Engineer: A phenylalanine at the very end of the chain marks this site on the target, an RNA-binding S4 domain-containing protein from Chromatiales.

The target sequence: MKKRPEKSPSQATSPQPDSQRLDTWLWAARFFKTRQLASAAIDGGKIELNGQTVGKRGKAIRPGDRLTIGKAGMRFVVDVEGLNPKRGPASEAQALYRETPESIEQRRLVAEQRRAERELNPHHKPAKQARALLRALRGKSF

The starting minibinder, 69 residues: SEEAKRAMLELLEKFIELMEYMEKNGKNEEDMNKFLAYYLILKKMFREVGVSKSDIKAFEEIWESLMYN

Folding the sequences together gives this model.
Amino acid sequence: MKKRPEKSPSQATSPQPDSQRLDTWLWAARFFKTRQLASAAIDGGKIELNGQTVGKRGKAIRPGDRLTIGKAGMRFVVDVEGLNPKRGPASEAQALYRETPESIEQRRLVAEQRRAERELNPHHKPAKQARALLRALRGKSF
Amino acid sequence: SEEAKRAMLELLEKFIELMEYMEKNGKNEEDMNKFLAYYLILKKMFREVGVSKSDIKAFEEIWESLMYN
């Protein structure tokens, strides 16, 4: 008699380790779209763990740790609330952390400043800006 | 040098072609990781060639605008 496929743990009930690699967590929490982007942010000094800049992408983190995450000119200060080795939907990602009220307010102020600047100087799409930069560099001596 | 400038501009053109592709077709993980690789190499080349700080900053802002929005 042929055995039915072996049961696997459900995607919703993955085993929880006591700690997790920082680069994987940043990706799973949706701060960065790929693990390589998360790793580059760590290597670039954009991440602090409990007030200290992290230089090791494999640094272990745990629930209760505090992270400062620099991306796109903004800072996110979050308390780690959960771990997940997988990148699920946004609701699961948001359950992994809680952003501090101060962090939320500071990001709001920065966003308001950027909106005001944009209204005064309409921006171009990134690729058009990059072509303008290419044209400018072609005309320069180095 | 002129050779270094030419190499930098050629890579920058490929970087922009990938930007245009992603703007039109969306961003997947493989394309974003390739784009990151171009970005890191170009930043090194800009410094080696002697590109001004203001132009390097403009390049970084363009990168962030695509990758984080």

How do they meet?

Analyst: That phenylalanine, F142, follows a target helix bearing L133, L134 and L137, which binder helices 1 and 3 lie against. Binder helix 2 reaches a second target patch around T34, Q36 and L37. All structures and binding effects here are computed predictions, not laboratory measurements.

Engineer: For binding, is the binder's G50→M variant an improvement or a regression from the start?

Analyst: Neither; it is predicted to perform on par. The loop glycine only grazes target F142, and methionine finds no lasting partner. The starting design stays.

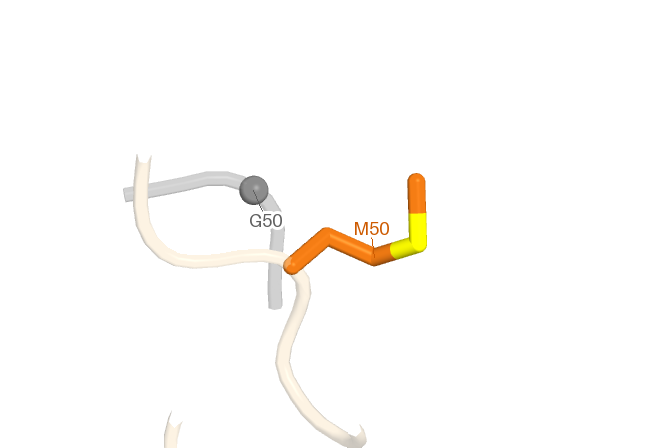
G50→M, with no target residue near enough to draw; close-ups show old side chains in gray, new ones in orange and target residues in blue. The close-ups each come from a single predicted structure, whose polar contacts are dashed; only those that persist from model to model count as bonds in the text.

Engineer: Does K5→Y/E29→F/I62→S make a better binder?

Analyst: No, a worse one in the model. Y5 trades lysine's hydrogen bonds to the target backbone at R138 and K140 for one at L137. F29 leaves target T34 for F31, F76 and Y97, while the small S62 scarcely reaches target P126, Q129 and A130. The whole binder shifts, and no single swap can be blamed.

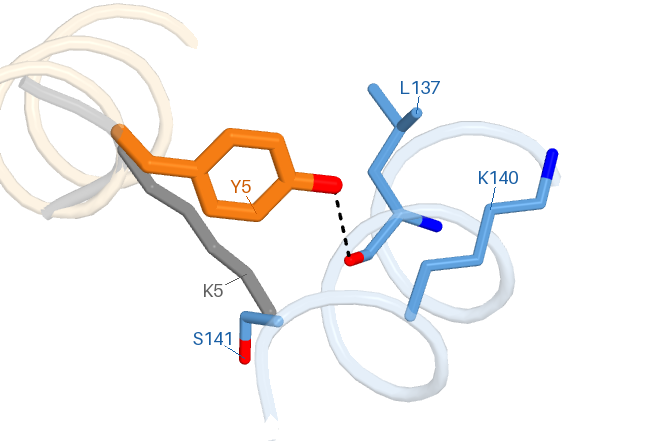
K5→Y with target L137, K140 and S141, the old binder overlaid on the new pose.

Engineer: Would E23→Y/V51→W/D55→I bind more weakly than the start, or more strongly?

Analyst: More weakly, the prediction suggests. Y23 loses the hydrogen bond to target A127's backbone, W51 loses target F142, and uncharged I55 cannot keep aspartate's salt bridge to target K140. The added hydrophobic surface apparently does not repay these losses.

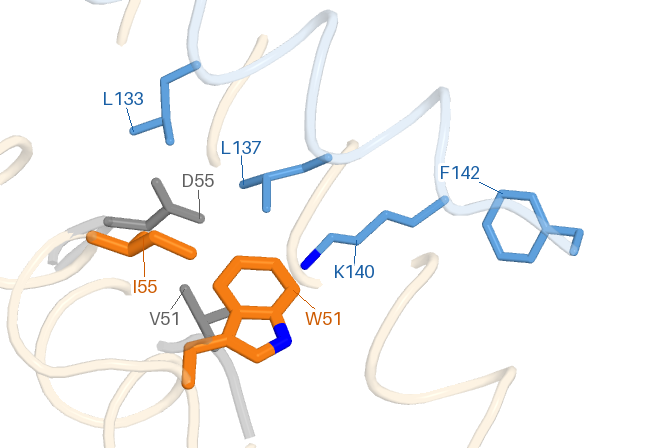
D55→I and V51→W with target L133, L137, K140 and F142.

Engineer: Does E17→Y/M19→A/F46→M loosen the binder's hold?

Analyst: No, the predicted hold becomes firmer, making this the best design so far. Y17 has no stable target contact, A19 gives up target P126, A127 and A130, and M46 only brushes target L137. Elsewhere, binder M8 gains target L137 and binder S65 gains target P126. The helices may settle better, though the swapped residues' own contacts do not explain the gain.

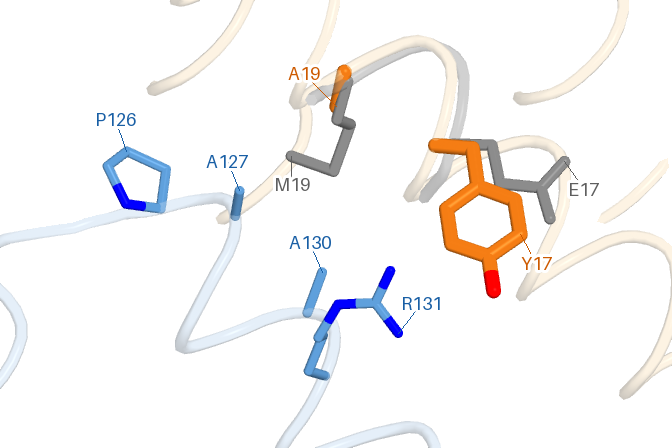
M19→A and E17→Y with target P126, A127, A130 and R131.

Engineer: On that new base, is N33→D/S65→E an improvement or a regression?

Analyst: A large predicted regression. Binder N33 hydrogen-bonds to target T34 and Q36, whereas aspartate, lacking the amide donor, just rests against target K33. E65 adds a hydrogen bond to target H124, but binder E23 and E64 lose bonds to the target backbone. The missing amide is a plausible cause.

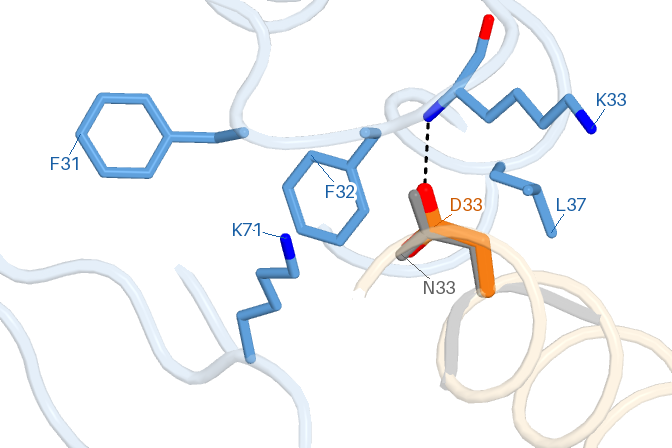
N33→D with target F31, F32, K33, L37 and K71, the old binder overlaid on the new pose.

Engineer: Does E20→Y/E29→N/F59→Q improve the binder?

Analyst: No, it is predicted to be far worse. The swaps replace E20's salt bridge partner role with target R131, E29's fit against target T34 and F59's ring against target L133. The model cannot place this variant reliably, so its new contacts are unknown.

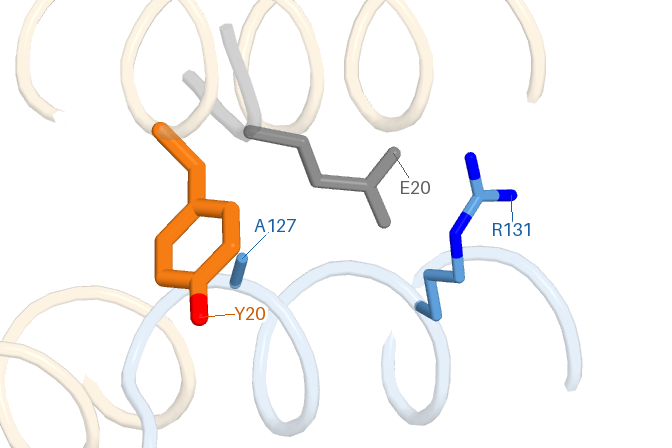
E20→Y with target A127 and R131, the variant overlaid on the earlier design's pose.

Engineer: Would I16→Y bind more weakly than the best design so far, or more strongly?

Analyst: Probably neither; the predictions are roughly equal. In helix 1, isoleucine sits against target A130, R131 and L134, and tyrosine against A127 and R131. Binder F15 and A19 gain contacts while binder E20 loses its salt bridge, perhaps an even trade. I16 stays.

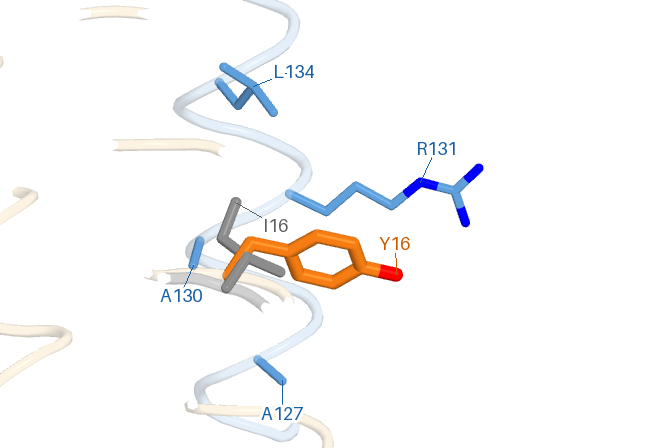
I16→Y with target A127, A130, R131 and L134.

Engineer: Does E13→K/I16→L/L36→P reduce the hold?

Analyst: Yes, the modelled hold falls sharply. Binder E13 pairs with target R138, which lysine could repel. Binder L36 nestles against target Q36, L37 and A40, and proline could disrupt helix 2 there. L16 is chemically the mildest change. With no dependable placement for the variant, these remain inferences.

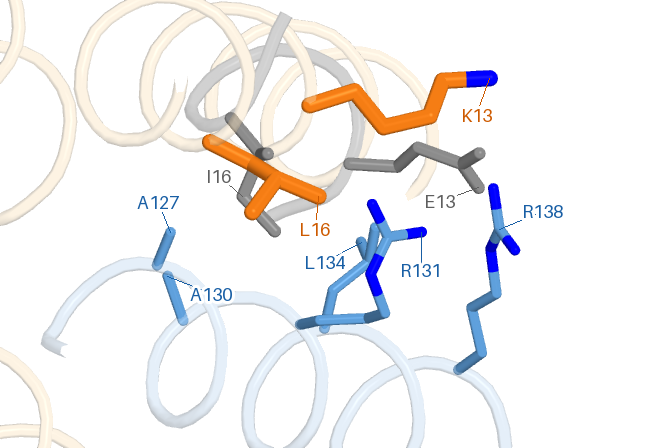
I16→L and E13→K with target A127, A130, R131, L134 and R138.

Engineer: Is E29→H/F59→N a step forward or back?

Analyst: A long step back in the prediction. Binder E29 and F59 normally meet target T34 and L133, and again replacing both leaves no trustworthy arrangement. A polar residue probably suits that leucine poorly, but position 29 could share the blame.

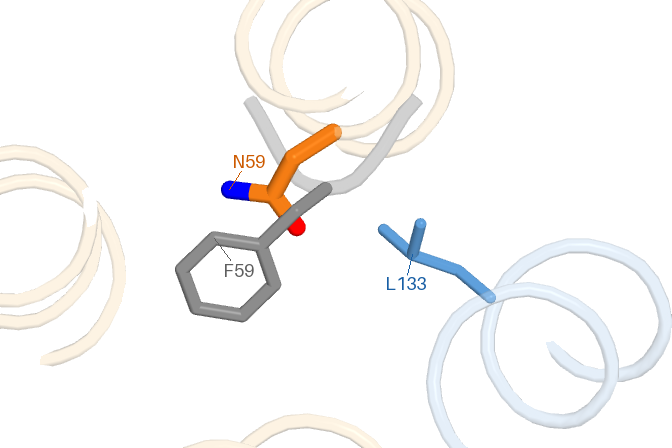
F59→N with target L133.

Engineer: Does N33→H alone make a better binder?

Analyst: No, a far worse one by prediction. Histidine loses the hydrogen bonds to target T34 and Q36 and finds no steady substitute. Binder L36 also leaves target A40, and binder E64 loses its bonds to the target backbone at A72 and G73. Asparagine's compact amide seems to anchor this patch.

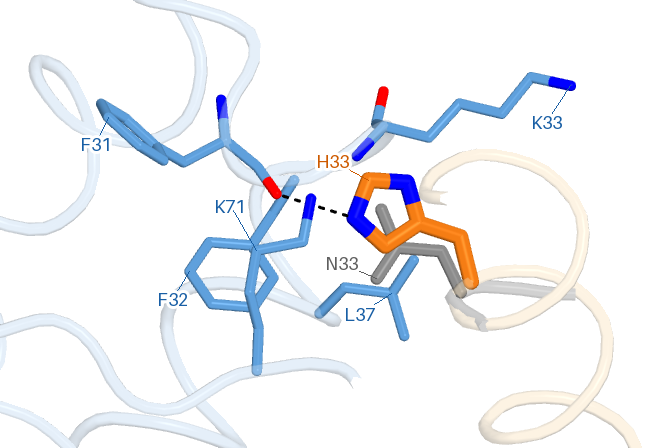
N33→H with target F31, F32, K33, L37 and K71, the old binder overlaid on the new pose.

Engineer: Would E64→W/L66→W/M67→V weaken binding or strengthen it?

Analyst: Weaken it, the model suggests. In helix 3, W64 touches target A72 and M74 but lacks glutamate's hydrogen bonds to that backbone. W66 and V67 keep target P126 and L37, respectively. Binder W63 gains contacts, yet binder K5 and M8 lose some, so the bulk may disturb the overall fit.

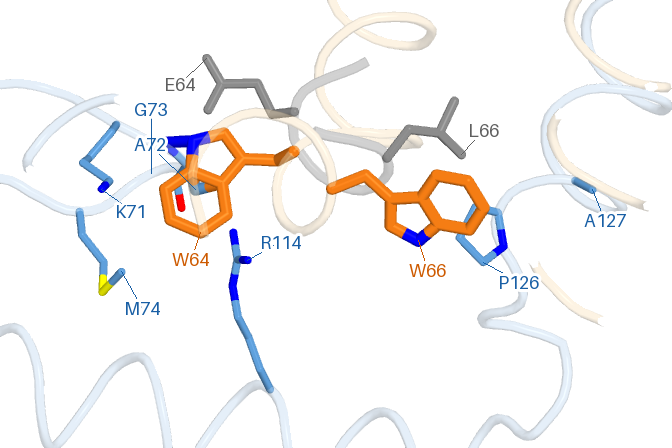
E64→W and L66→W with target residues including A72, G73, M74 and P126.

Engineer: Does N28→S/A58→Y loosen the grip?

Analyst: No, the computed grip tightens, and both swaps carry forward. Loop position 28 has no lasting target contact either way. Y58 in helix 3 just reaches target Q129 and L133, unlike alanine. That may help, but so light a touch is an incomplete explanation, and neither swap appears alone.

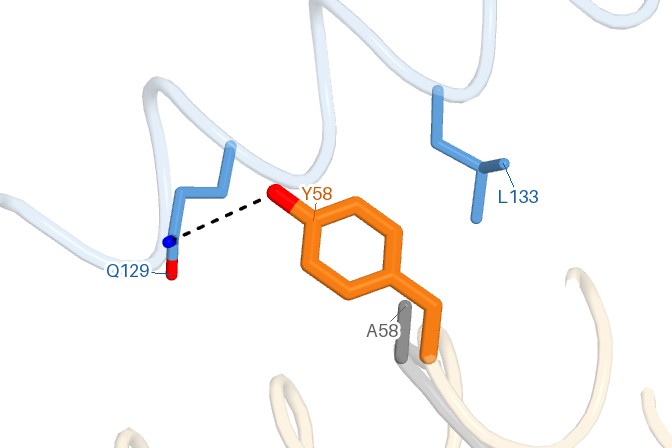
A58→Y with target Q129 and L133.

Engineer: Is I41→E an improvement or a regression over the best design so far?

Analyst: A predicted improvement, and it is kept. Neither side chain at this helix 2 position steadily meets the target, so contacts do not explain it. Glutamate might suit solvent better or complement the target's many positive charges from a distance.

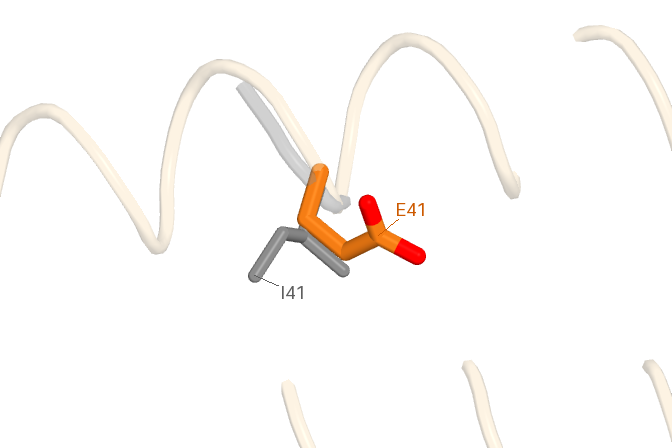
I41→E, with no target residue near enough to draw.

Engineer: Does L9→K/L66→I make it a better binder?

Analyst: No, it is expected to be worse. K9 keeps target L134 and R138 but loses L137, and I66 keeps target P126 but loses A127. A positive charge beside leucines and an arginine looks unfavorable, though either swap could contribute.

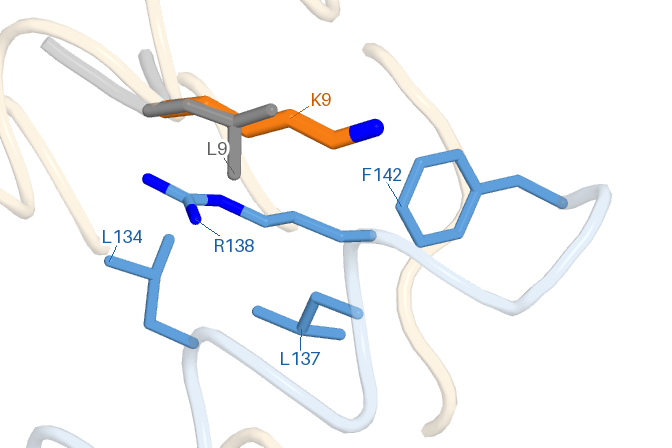
L9→K with target L134, L137, R138 and F142.

Engineer: Would L12→F/I16→V/W63→F bind more weakly or more strongly?

Analyst: Much more weakly, according to the model. F12 spreads from target L134 onto L133 and L137, while the smaller V16 and F63 keep their partners. Binder M8 loses target L137 and binder L9 loses target L134, so the ring at 12 may crowd its neighbors, although the trimmed side chains could matter too.

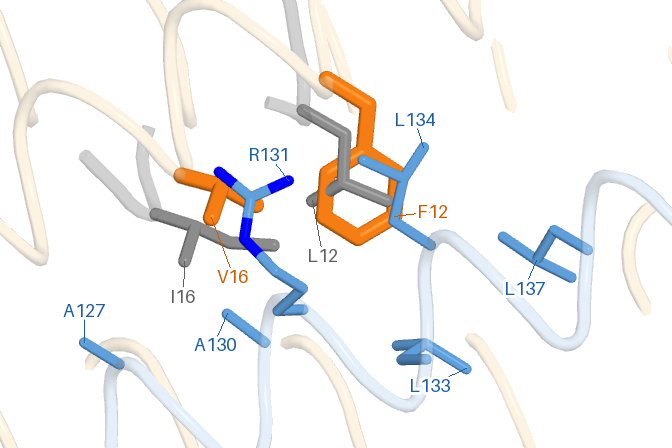
I16→V and L12→F with target A130, R131, L133, L134 and L137.

Engineer: Does M32→F/V51→I/D55→L reduce the hold?

Analyst: Yes, the predicted hold drops greatly. F32 keeps methionine's partners, but binder N33 loses its hydrogen bond to target Q36. I51 leaves target L137, and L55 forfeits the salt bridge to target K140. Both variants altering binder positions 51 and 55 fare worse, which suggests at least one matters.

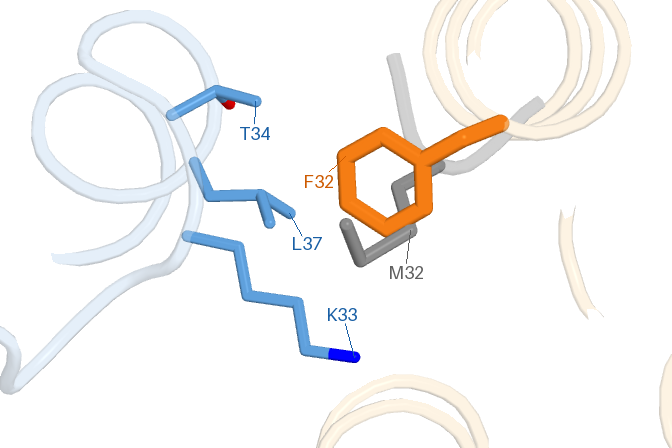
M32→F with target K33, T34 and L37.

Engineer: Is I16→V/M46→F an improvement or a regression?

Analyst: A regression in the model. V16 keeps isoleucine's partners and the restored F46 leans on target L137, but binder V51 loses that leucine, binder L9 loses target L134, and binder Y58 loses a hydrogen bond to target Q129. This fits a preference for methionine at 46, without separating it from the valine's effect.

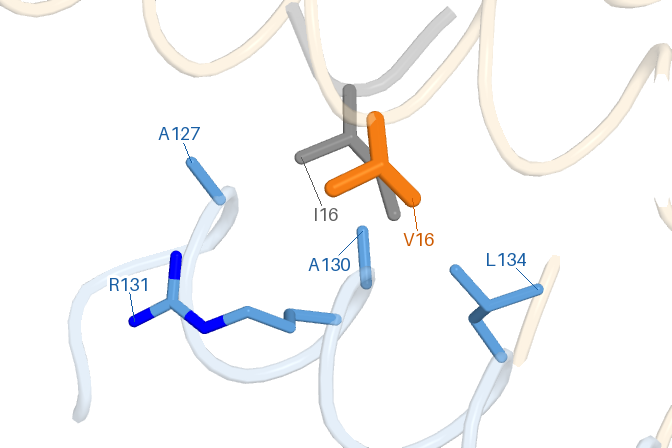
I16→V with target A127, A130, R131 and L134.

Engineer: Which design ranks highest overall?

Analyst: The one carrying E17→Y/M19→A/N28→S/I41→E/F46→M/A58→Y, predicted to bind far better than the start, with a confidently modelled interface.

Its sequence: SEEAKRAMLELLEKFIYLAEYMEKNGKSEEDMNKFLAYYLELKKMMREVGVSKSDIKYFEEIWESLMYN

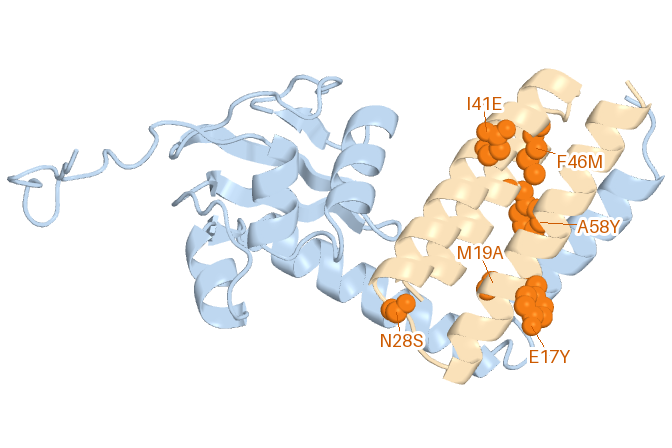
The final complex, target in pale blue and binder in pale orange, with side chains that differ from the start as orange spheres.

Engineer: What does this target want from a binder?

Analyst: The predictions favor a fitted hydrophobic surface over target L133, L134 and L137, supplied by binder M8, L9, L12, I16, V51 and F59, with tyrosine tolerated at 16. Around it, acidic binder residues E13, E20 and D55 pair with target R138, R131 and K140, and binder K5 bonds to the target backbone.

At the second patch, the clearest preference is asparagine at binder position 33, facing target T34 and Q36. Binder L36, W63 and M67 cover target L37, and binder E64 bonds to target A72's backbone. Away from direct contact, glutamate is favored at binder position 41, while the other retained swaps are supported only as groups.

The predictions argue against replacing N33 and, less certainly because those swaps come combined, against polar residues facing the leucines, lost salt bridges, proline within a helix, and extra bulk where side chains already fit.